# An Antibody Against Ribosomal Protein eS27, One Side Chain at a Time

Near the start of this target, on a short helix, sits its only tryptophan: broad, flat, mostly nonpolar, and within reach of both antibody chains. Past the helix, the site turns into strands lined with arginines, a few acidic residues and patches of aliphatic side chains. The protein is eS27 from a Bathyarchaeota archaeon, a component of the small ribosomal subunit. The binder is an antibody Fv, made of one heavy-chain and one light-chain variable domain.

Target sequence: MSEWNKLIPKPKSNFLRVRCRKCNNEQDIFGSPVNKVTCNVCGALLAEPSGGKAKLRDSDVQAVLE

Starting antibody, with each chain numbered straight through from its first residue: VH: QVQLQESGPGLVKPSETLSLTCTVSGGSSSISRSNWGWIRQPPGKGLEWIGSIYNARRTYYNPSLKSRVTISVDTSKNQFSLKMNSMTAADTAVYYCARIDLYIDDLTSDTMSPFFAYWGQGTLVTVSS VL: QSALTQPPSVSGAPGQRVAISCTGSSANIGATGYVHWYQQLPRTAPKLLIYGNDVRSSGVPDRFSGSQSGTSASLVITGLQPEDEADYFCQSEDVSLEALVFGTGTKVTVL

Modelled complex:
């Protein structure tokens, strides 16, 4: 684990702002979802539950919300 | 859709301080919760990362420039800025501002990779007496 | 000071395949495992092309593809078109420098 990556905040809060890869919509998502999370605009799959922190799908992190 | 626009002087005298501002519009996030960078390109040359600011808080600078560079955020104006002291002819370049997004496919991963998702159009800064 | 090494130029005829290498080290590509690519058309700003090794940015045609292995990465353009004539830069992190680093740049010429 590099010192560089420790200085970019990992989501300790339960929320991220992500950018949808399909339509560029930005929306807040829960970082530990119970159900699949889809884009509010185009319906693309943004995140899947994995028993803890989500797997991101068609999304990238724009901002970490605290 | 987020848009970035650089502003500042096109001509700087040697030894003076460059001050550039990037105005951000069209985004949904507070500028203070987002990640931003400055990149420059001497005419006909490659790209050089100057520095980055994360969450209006943590700054990282190119080691070769670190002693004379400051990046800051002005939330009230939706702007972030670059100051570079002691300019020389070698600093003549097109200066770009950019929004940094983070690549990660699994939130449990220890690896998060910054990339420049959106770029301003660039502003030429010439250092000449 | 360290940059990722790219060939200065590559060329191909329309419809051909070109590949651009991006060679790093254990301190950058080998440590993080991720490479990003930018296209710069003449007299314009760079534009995100591929990120996270192989994810195409919005609007980028599927004839552009990327890969990463070990300390190196590659950008491949198949079906080369005249509008692909541009400079291409790779980018990664360098963990020892605590810096973002760009490649030296590759000019693609369409013959």
């Amino acid at each position: 684990m590099s010192e560089w990556n420790k200085l970019i905040p990992k989501p300790k809060s339960n929320f991220l702002r992500v950018r949808c890869r399909k339509c560029n919509n930005e929306q807040d998502i829960f970082g530990s979802p119970v159900n699949k999370v889809t884009c509010n605009v185009c319906g693309a799959l943004l995140a899947e539950p994995s028993g803890g922190k989500a797997k991101l799908r068609d999304s990238d992190v724009q901002a970490v919300l605290e | 859709q987020v848009q970035l626009q650089e502003s500042g002087p096109g001509l700087v005298k040697p030894s003076e301080t460059l001050s550039l501002t990037c105005t951000v519009s069209g985004g949904s996030s507070s500028i203070s919760r987002s990640n931003w960078g400055w990149i420059r390109q001497p005419p006909g040359k490659g790209l050089e990362w100057i520095g980055s600011i994360y969450n209006a808080r943590r700054t990282y600078y190119n080691p070769s420039l670190k002693s004379r560079v400051t990046i800051s955020v002005d939330t009230s104006k939706n702007q972030f800025s670059l100051k570079m002291n002691s300019m020389t002819a070698a600093d003549t370049a097109v200066y770009y501002c950019a929004r940094i997004d983070l690549y990660i496919d699994d939130l449990t991963s220890d690896t998060m990779s910054p990339f420049f998702a959106y770029w301003g159009q660039g502003t030429l800064v010439t250092v000449s007496s | 000071q360290s940059a990722l090494t790219q060939p200065p130029s590559v060329s191909g005829a329309p419809g051909q395949r070109v590949a651009i290498s991006c060679t790093g080290s254990s301190a950058n590509i080998g440590a993080t495992g991720y490479v990003h690519w930018y296209q710069q058309l003449p007299r314009t700003a760079p534009k995100l092309l591929i990120y996270g090794n192989d994810v195409r940015s919005s609007g980028v045609p599927d004839r552009f593809s990327g890969s990463q292995s070990g300390t190196s990465a590659s950008l491949v353009i198949t079906g080369l078109q005249p509008e692909d004539e541009a400079d291409y830069f790779c980018q990664s992190e360098d963990v020892s420098l605590e810096a973002l680093v760009f490649g030296t740049g590759t000019k693609v010429t369409v013959l």

Nothing here was measured: the structures and the verdicts on binding alike come from computation.

In the starting model, the tryptophan, Trp4, was met by light-chain Glu93 and Leu100. Heavy-chain CDR3 did much of the remaining work. Its Leu107 sat among target Leu16, Gly31, Lys53, Ala54 and Leu56, its Arg99 formed a salt bridge with target Glu26, and its Asp101 formed one with target Arg19. Each mutant below was compared with the baseline, meaning the best design up to that point.

## Heavy-chain CDR2, beside the N-terminal helix

The first mutant was heavy-chain Y60R. Tyr60 had rested against target Leu7, on the same helix as Trp4. With Y60R, the overall complex was predicted to be more tightly bound, so Arg60 joined the baseline. The new side chain reached both Trp4 and Leu7, and heavy-chain Trp49 and Tyr54 also came into contact with Trp4. A likely reason is arginine's length, which lets its carbon chain lie along nonpolar neighbors while its charge stays near water.

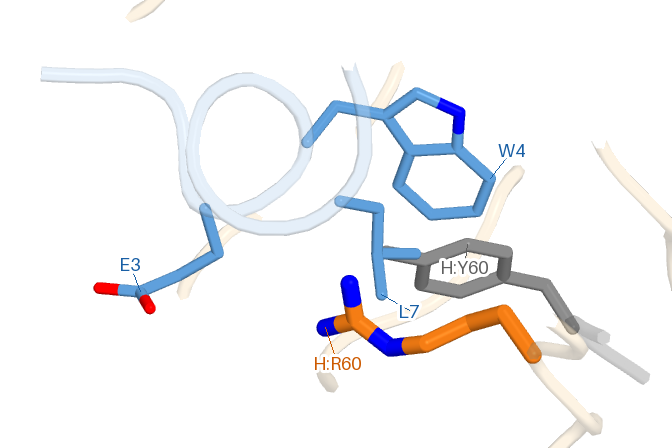
Close-up of heavy-chain Y60R with target Glu3, Trp4 and Leu7; the old side chain is gray, the new one orange and the target's residues blue. Throughout, dashed lines are the polar contacts of just the one model drawn; a bond that most other predictions lack is treated as absent in the text.

## Heavy-chain CDR3, along the strands

Next came heavy-chain A117L. Ala117, late in CDR3, had no lasting contact with the target. For the A117L variant, the predicted binding affinity improved by a large margin, and Leu117 was carried forward. It now lay against target Arg19, probably because leucine is big enough to cover the carbon part of that side chain. Elsewhere, the backbones of heavy-chain Asp105 and target Leu56 became hydrogen-bonded, so the contact at 117 may not be the whole story.

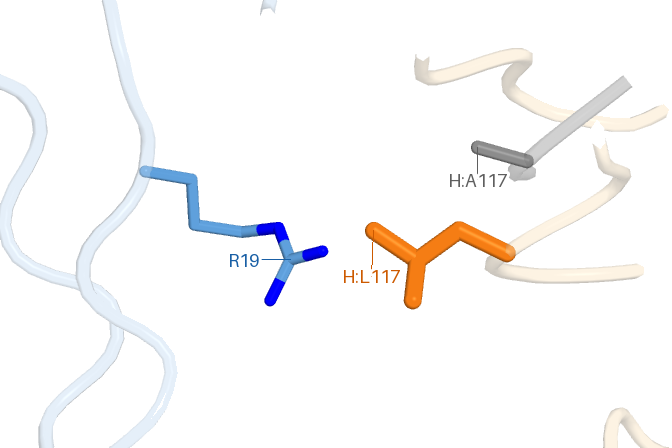
Close-up of heavy-chain A117L with target Arg19.

Heavy-chain L102F tested a residue in the middle of the interface. Leu102 touched target Ile8 and Val61, and its backbone was hydrogen-bonded to that of Val61. Computationally, the binder carrying L102F bound unfavorably compared with the baseline, which kept its leucine. Phe102 held on to Val61 and the backbone bond but exchanged Ile8 for Trp4. The flat ring probably filled leucine's space less well, even with an aromatic partner nearby.

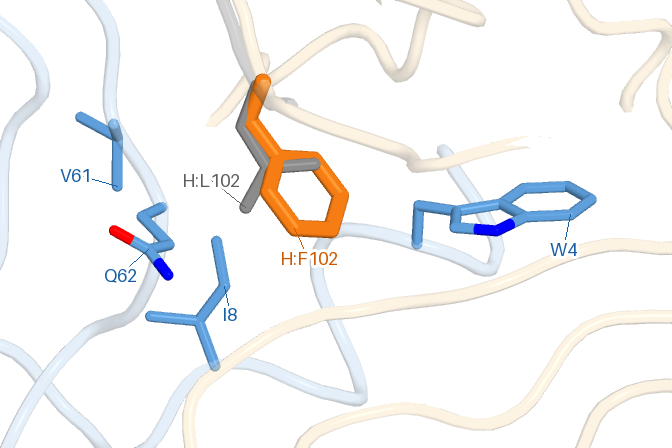
Close-up of heavy-chain L102F with target Trp4, Ile8, Val61 and Gln62.

At heavy-chain position 115, the replacement was F115R. Phe115 had leaned on target Asp60. With F115R, the overall complex was predicted to be much more loosely bound, and the baseline stayed as it was. Arg115 did not pair with Asp60 in the model; it ended up close to Arg19 instead. Two positive charges side by side are a plausible cost, added to the loss of the phenylalanine's contact.

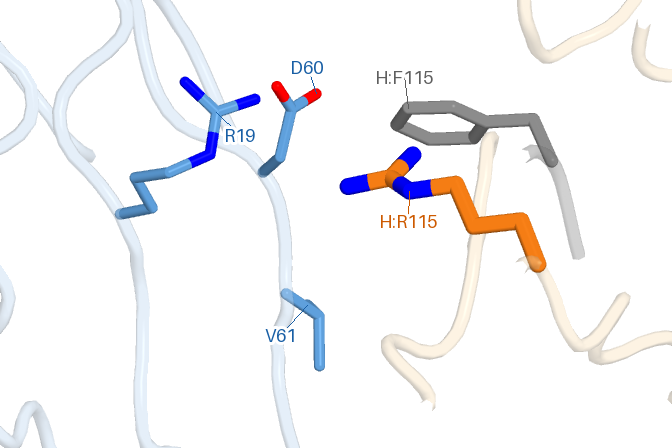
Close-up of heavy-chain F115R with target Arg19, Asp60 and Val61.

Heavy-chain L102V returned to the leucine that touched Ile8 and Val61, this time with a smaller aliphatic side chain. For the L102V variant, the predicted binding affinity declined sharply, and the replacement was dropped. Val102 kept Ile8 and the backbone bond to Val61, and it met Trp4, but its side chain no longer rested on Val61. Valine is one carbon shorter than leucine, which may have left that spot underfilled.

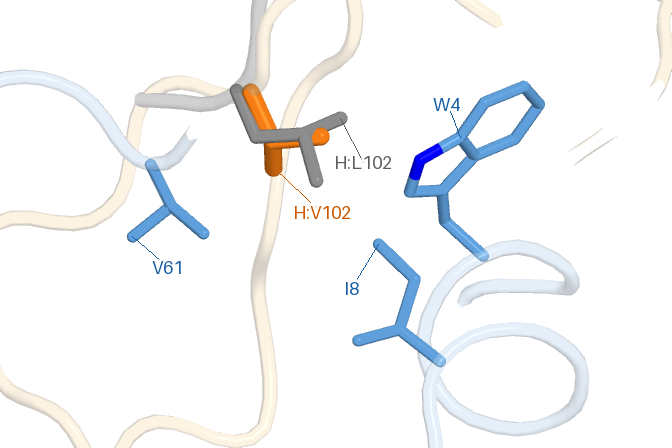
Close-up of heavy-chain L102V with target Trp4, Ile8 and Val61.

Heavy-chain F115Q put an uncharged polar side chain where Phe115 met Asp60. Computationally, the binder carrying F115Q bound far less favorably than the baseline, so Phe115 stayed. Gln115 made no lasting contact with the target, and heavy-chain Leu102 also came away from Val61. With no like charge to blame here, the missing bulk and aromatic surface of phenylalanine look like the likelier problem.

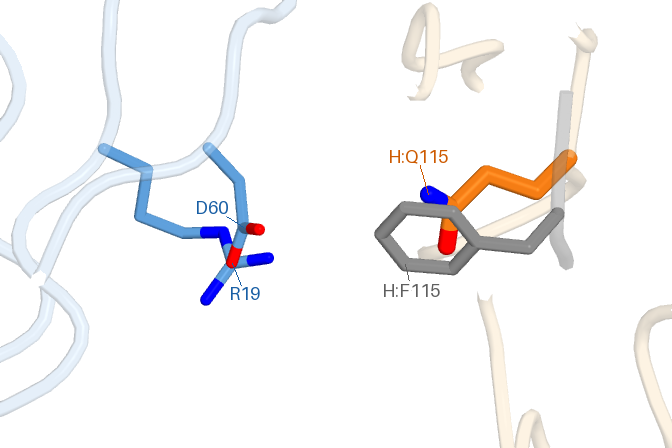
Close-up of heavy-chain F115Q with target Arg19 and Asp60.

## Heavy-chain CDR1, near Glu26

Heavy-chain S29T was a gentle replacement: one hydroxyl side chain for another, with an extra methyl group. Ser29 was hydrogen-bonded to target Glu26. With S29T, the overall complex was predicted to be about as tightly bound as before, and the baseline kept its serine. Thr29 held the bond to Glu26 and added one to target Gln62, while heavy-chain Arg57 lost its salt bridge with target Glu66. Those two changes may roughly cancel.

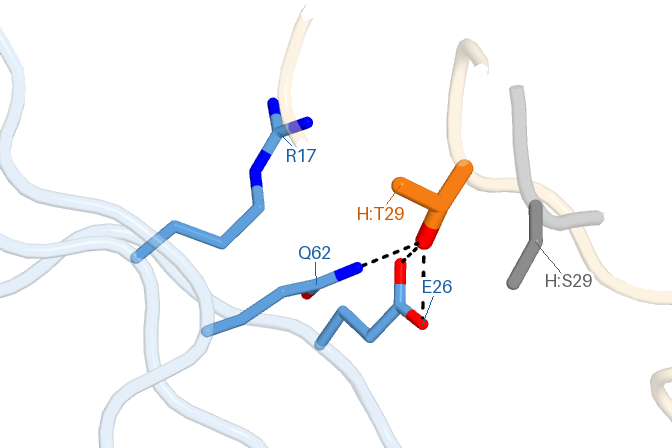
Close-up of heavy-chain S29T with target Arg17, Glu26 and Gln62.

## Heavy-chain CDR3, around Ala54 and Leu56

Heavy-chain L107I changed only the shape of a side chain. Leu107 touched Leu16, Gly31, Lys53, Ala54 and Leu56, and its backbone was hydrogen-bonded to that of Ala54. For the L107I variant, the predicted binding affinity fell by a wide margin, and the leucine was kept. Ile107 retained most of those neighbors and the backbone bond, trading Lys53 for Pro11, while the backbone bond between heavy-chain Asp105 and Leu56 disappeared. Isoleucine has leucine's size but branches closer to the backbone, so a poorer fit is a reasonable guess.

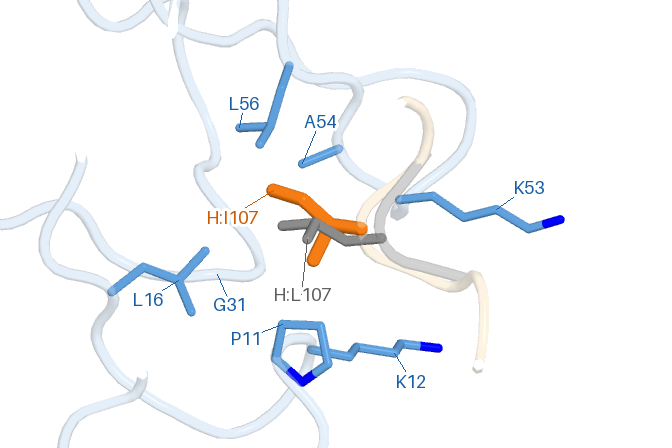
Close-up of heavy-chain L107I with target Pro11, Lys12, Leu16, Gly31, Lys53, Ala54 and Leu56.

Heavy-chain D105Y came two residues earlier in the loop. Asp105 met the target through its backbone, hydrogen-bonded to the backbone of Leu56. Computationally, the binder carrying D105Y bound comparably to the baseline, and the aspartate remained. Tyr105 lost that bond and only grazed Leu56. Elsewhere, heavy-chain Arg99 gained a hydrogen bond to Gln62, which may have helped offset the loss.

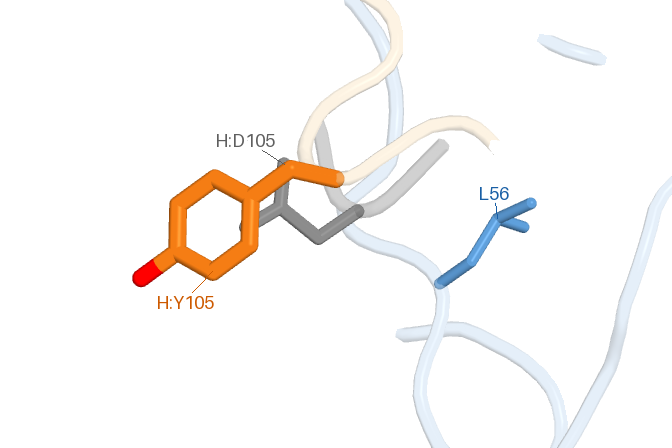
Close-up of heavy-chain D105Y with target Leu56.

## Heavy-chain CDR3, across Glu26 and Arg19

Heavy-chain R99Q removed a charge. Arg99 formed a salt bridge with Glu26 and lay against Gln62, although it also sat close to the like-charged Arg19. With R99Q, the overall complex was predicted to be far more loosely bound, so Arg99 stayed. Gln99 had only a faint contact with Gln62 and none with Glu26. The lost salt bridge is a tempting explanation, but this mutant alone cannot establish it.

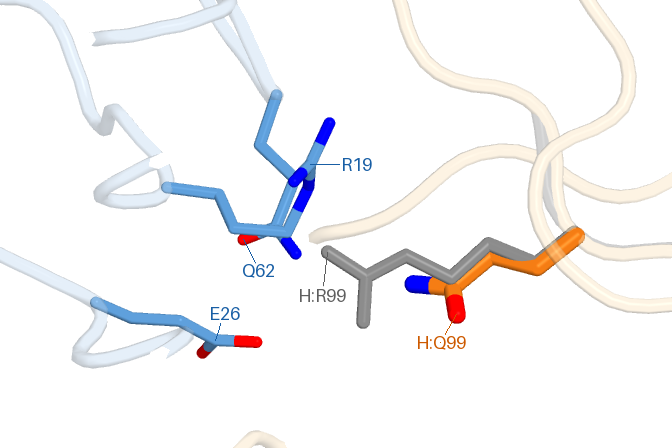
Close-up of heavy-chain R99Q with target Arg19, Glu26 and Gln62.

Heavy-chain L117R revisited the leucine resting on Arg19. For the L117R variant, the predicted binding affinity declined, and Leu117 was retained. Arg117 still lay along Arg19 and formed a salt bridge with Asp60, yet it also brought a second positive charge up to Arg19. That repulsion may have outweighed the new pairing. Heavy-chain Ser29 also lost its hydrogen bond to Glu26.

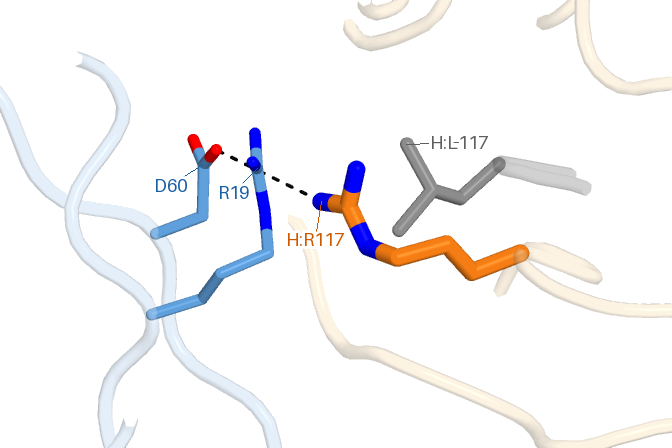
Close-up of heavy-chain L117R with target Arg19 and Asp60.

Heavy-chain L117F kept the same position nonpolar but replaced leucine, again in contact with Arg19, with a larger aromatic ring. Computationally, the binder carrying L117F bound unfavorably compared with the baseline, which was left unchanged. Phe117 still touched Arg19, so the local contact does not explain the result. The ring's extra bulk may have disturbed its surroundings: Ser29 again lost Glu26, and the backbone bond between Asp105 and Leu56 was gone.

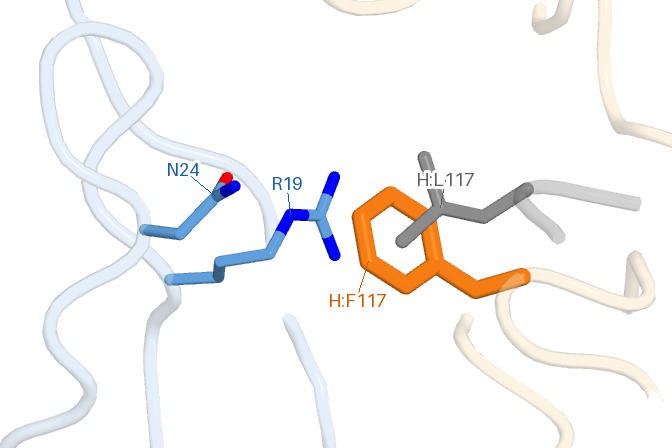
Close-up of heavy-chain L117F with target Arg19 and Asn24.

## Light-chain framework, over Arg21 and Asp60

Light-chain Y51G stripped away a whole side chain. Tyr51 was hydrogen-bonded to target Arg21 and Asp60 and also rested against Asp60. With Y51G, the overall complex was predicted to be much more loosely bound, and the tyrosine stayed in the baseline. Gly51 made no lasting contact with the target. The simplest reading is that glycine, with no side chain beyond a hydrogen, could replace neither the hydrogen bonds nor the contact surface.

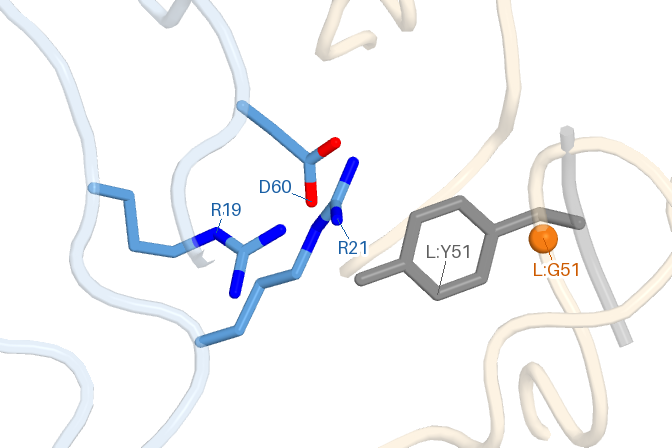
Close-up of light-chain Y51G with target Arg19, Arg21 and Asp60.

## Heavy-chain CDR3, from Glu26 to Lys53

Heavy-chain R99T took the charge away from position 99 again, this time leaving a small side chain where arginine had paired with Glu26. For the R99T variant, the predicted binding affinity held steady, and the baseline kept Arg99. Thr99 had no lasting contact with the target, while heavy-chain Asp106 formed a salt bridge with Lys55 that may have compensated. Since glutamine and threonine both lost the bond to Glu26 but fared very differently, that loss cannot by itself explain the poor showing of R99Q.

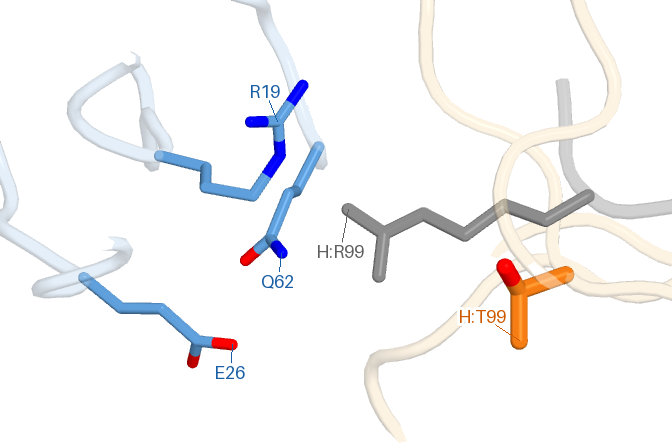
Close-up of heavy-chain R99T with target Arg19, Glu26 and Gln62.

Heavy-chain L102I tried another branched side chain in place of the leucine that touched Ile8 and Val61. Computationally, the binder carrying L102I bound less favorably than the baseline, and Leu102 was kept. Ile102 preserved both contacts and the backbone bond, so nothing at the position itself accounts for the decline. Heavy-chain Met112, however, came away from Val61 and Val64, perhaps because the differently shaped side chain shifted the loop.

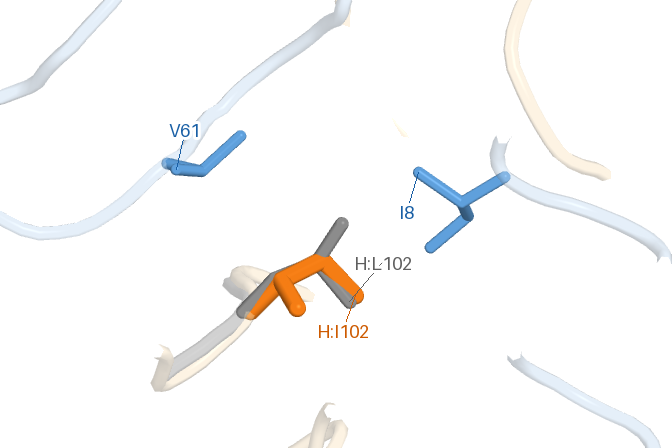
Close-up of heavy-chain L102I with target Ile8 and Val61.

Heavy-chain T108S removed a single methyl group beside Leu107. Thr108 made only marginal contact with Lys53. With T108S, the overall complex was predicted to be more tightly bound, and Ser108 entered the baseline. Its contact with Lys53 was just as marginal as before, so the modelled contacts offer no explanation.

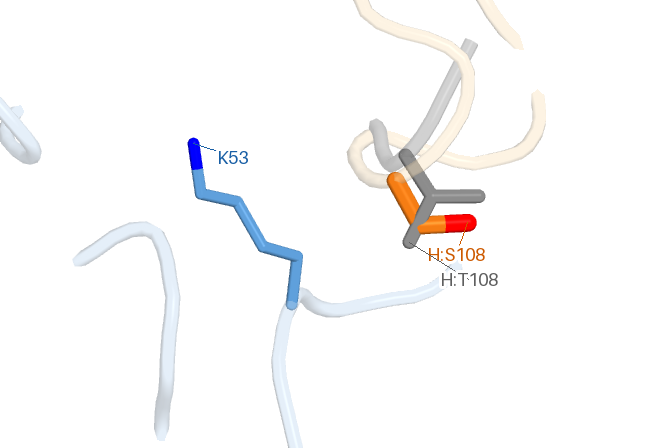
Close-up of heavy-chain T108S with target Lys53.

## The final design

The best design carried heavy-chain Y60R + T108S + A117L and was predicted to bind far better than the starting antibody.

Final antibody: VH: QVQLQESGPGLVKPSETLSLTCTVSGGSSSISRSNWGWIRQPPGKGLEWIGSIYNARRTRYNPSLKSRVTISVDTSKNQFSLKMNSMTAADTAVYYCARIDLYIDDLSSDTMSPFFLYWGQGTLVTVSS VL: QSALTQPPSVSGAPGQRVAISCTGSSANIGATGYVHWYQQLPRTAPKLLIYGNDVRSSGVPDRFSGSQSGTSASLVITGLQPEDEADYFCQSEDVSLEALVFGTGTKVTVL

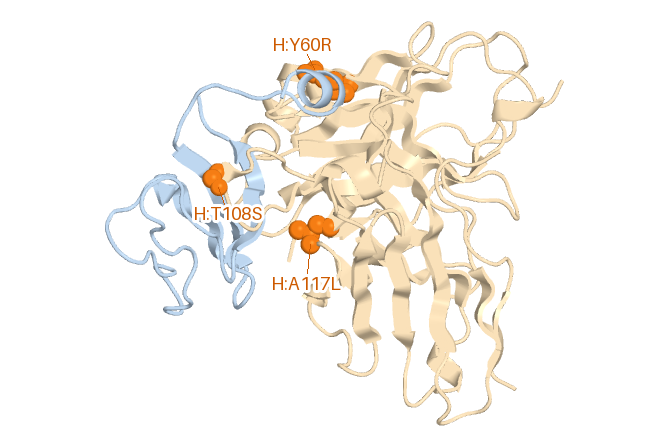
The whole final complex, with the target pale blue, the binder pale orange and the side chains that differ from the start shown as orange spheres.

## What this target wants from a binder

The predictions favor a heavy-chain CDR3 with precisely shaped nonpolar side chains. Leucine did best at 102, against Val61, and at 107, among Leu16, Ala54 and Leu56. Even isoleucine, its closest relative, was predicted to be worse at both. Position 115 called for phenylalanine, beside Asp60; neither a charged nor a polar substitute served. At 117, over Arg19, leucine was favored above the smaller alanine, the larger phenylalanine and the positively charged arginine.

Around that core, the predictions favor a long, flexible arginine at heavy-chain 60. In the final model it was hydrogen-bonded to the backbone of Asn5 and Lys6 and lay against Leu7 and Pro9. They also favor a tyrosine at light-chain 51, able to bond with Arg21 and Asp60. Trp4 was covered by the light chain, through Thr32, Glu93 and Val95.

Some positions were more forgiving. Threonine did as well as serine at heavy-chain 29, and tyrosine as well as aspartate at 105. Position 99 accepted arginine or threonine but not glutamine, for reasons that remain unclear, as does the preference for serine at 108. The salt bridge between heavy-chain Asp101 and Arg19 looks sensible, but no replacement tested it.

The things to avoid are extra positive charge near Arg19, polar or missing side chains where Phe115 and Tyr51 sit, and the assumption that a similar nonpolar residue will fit as well as leucine.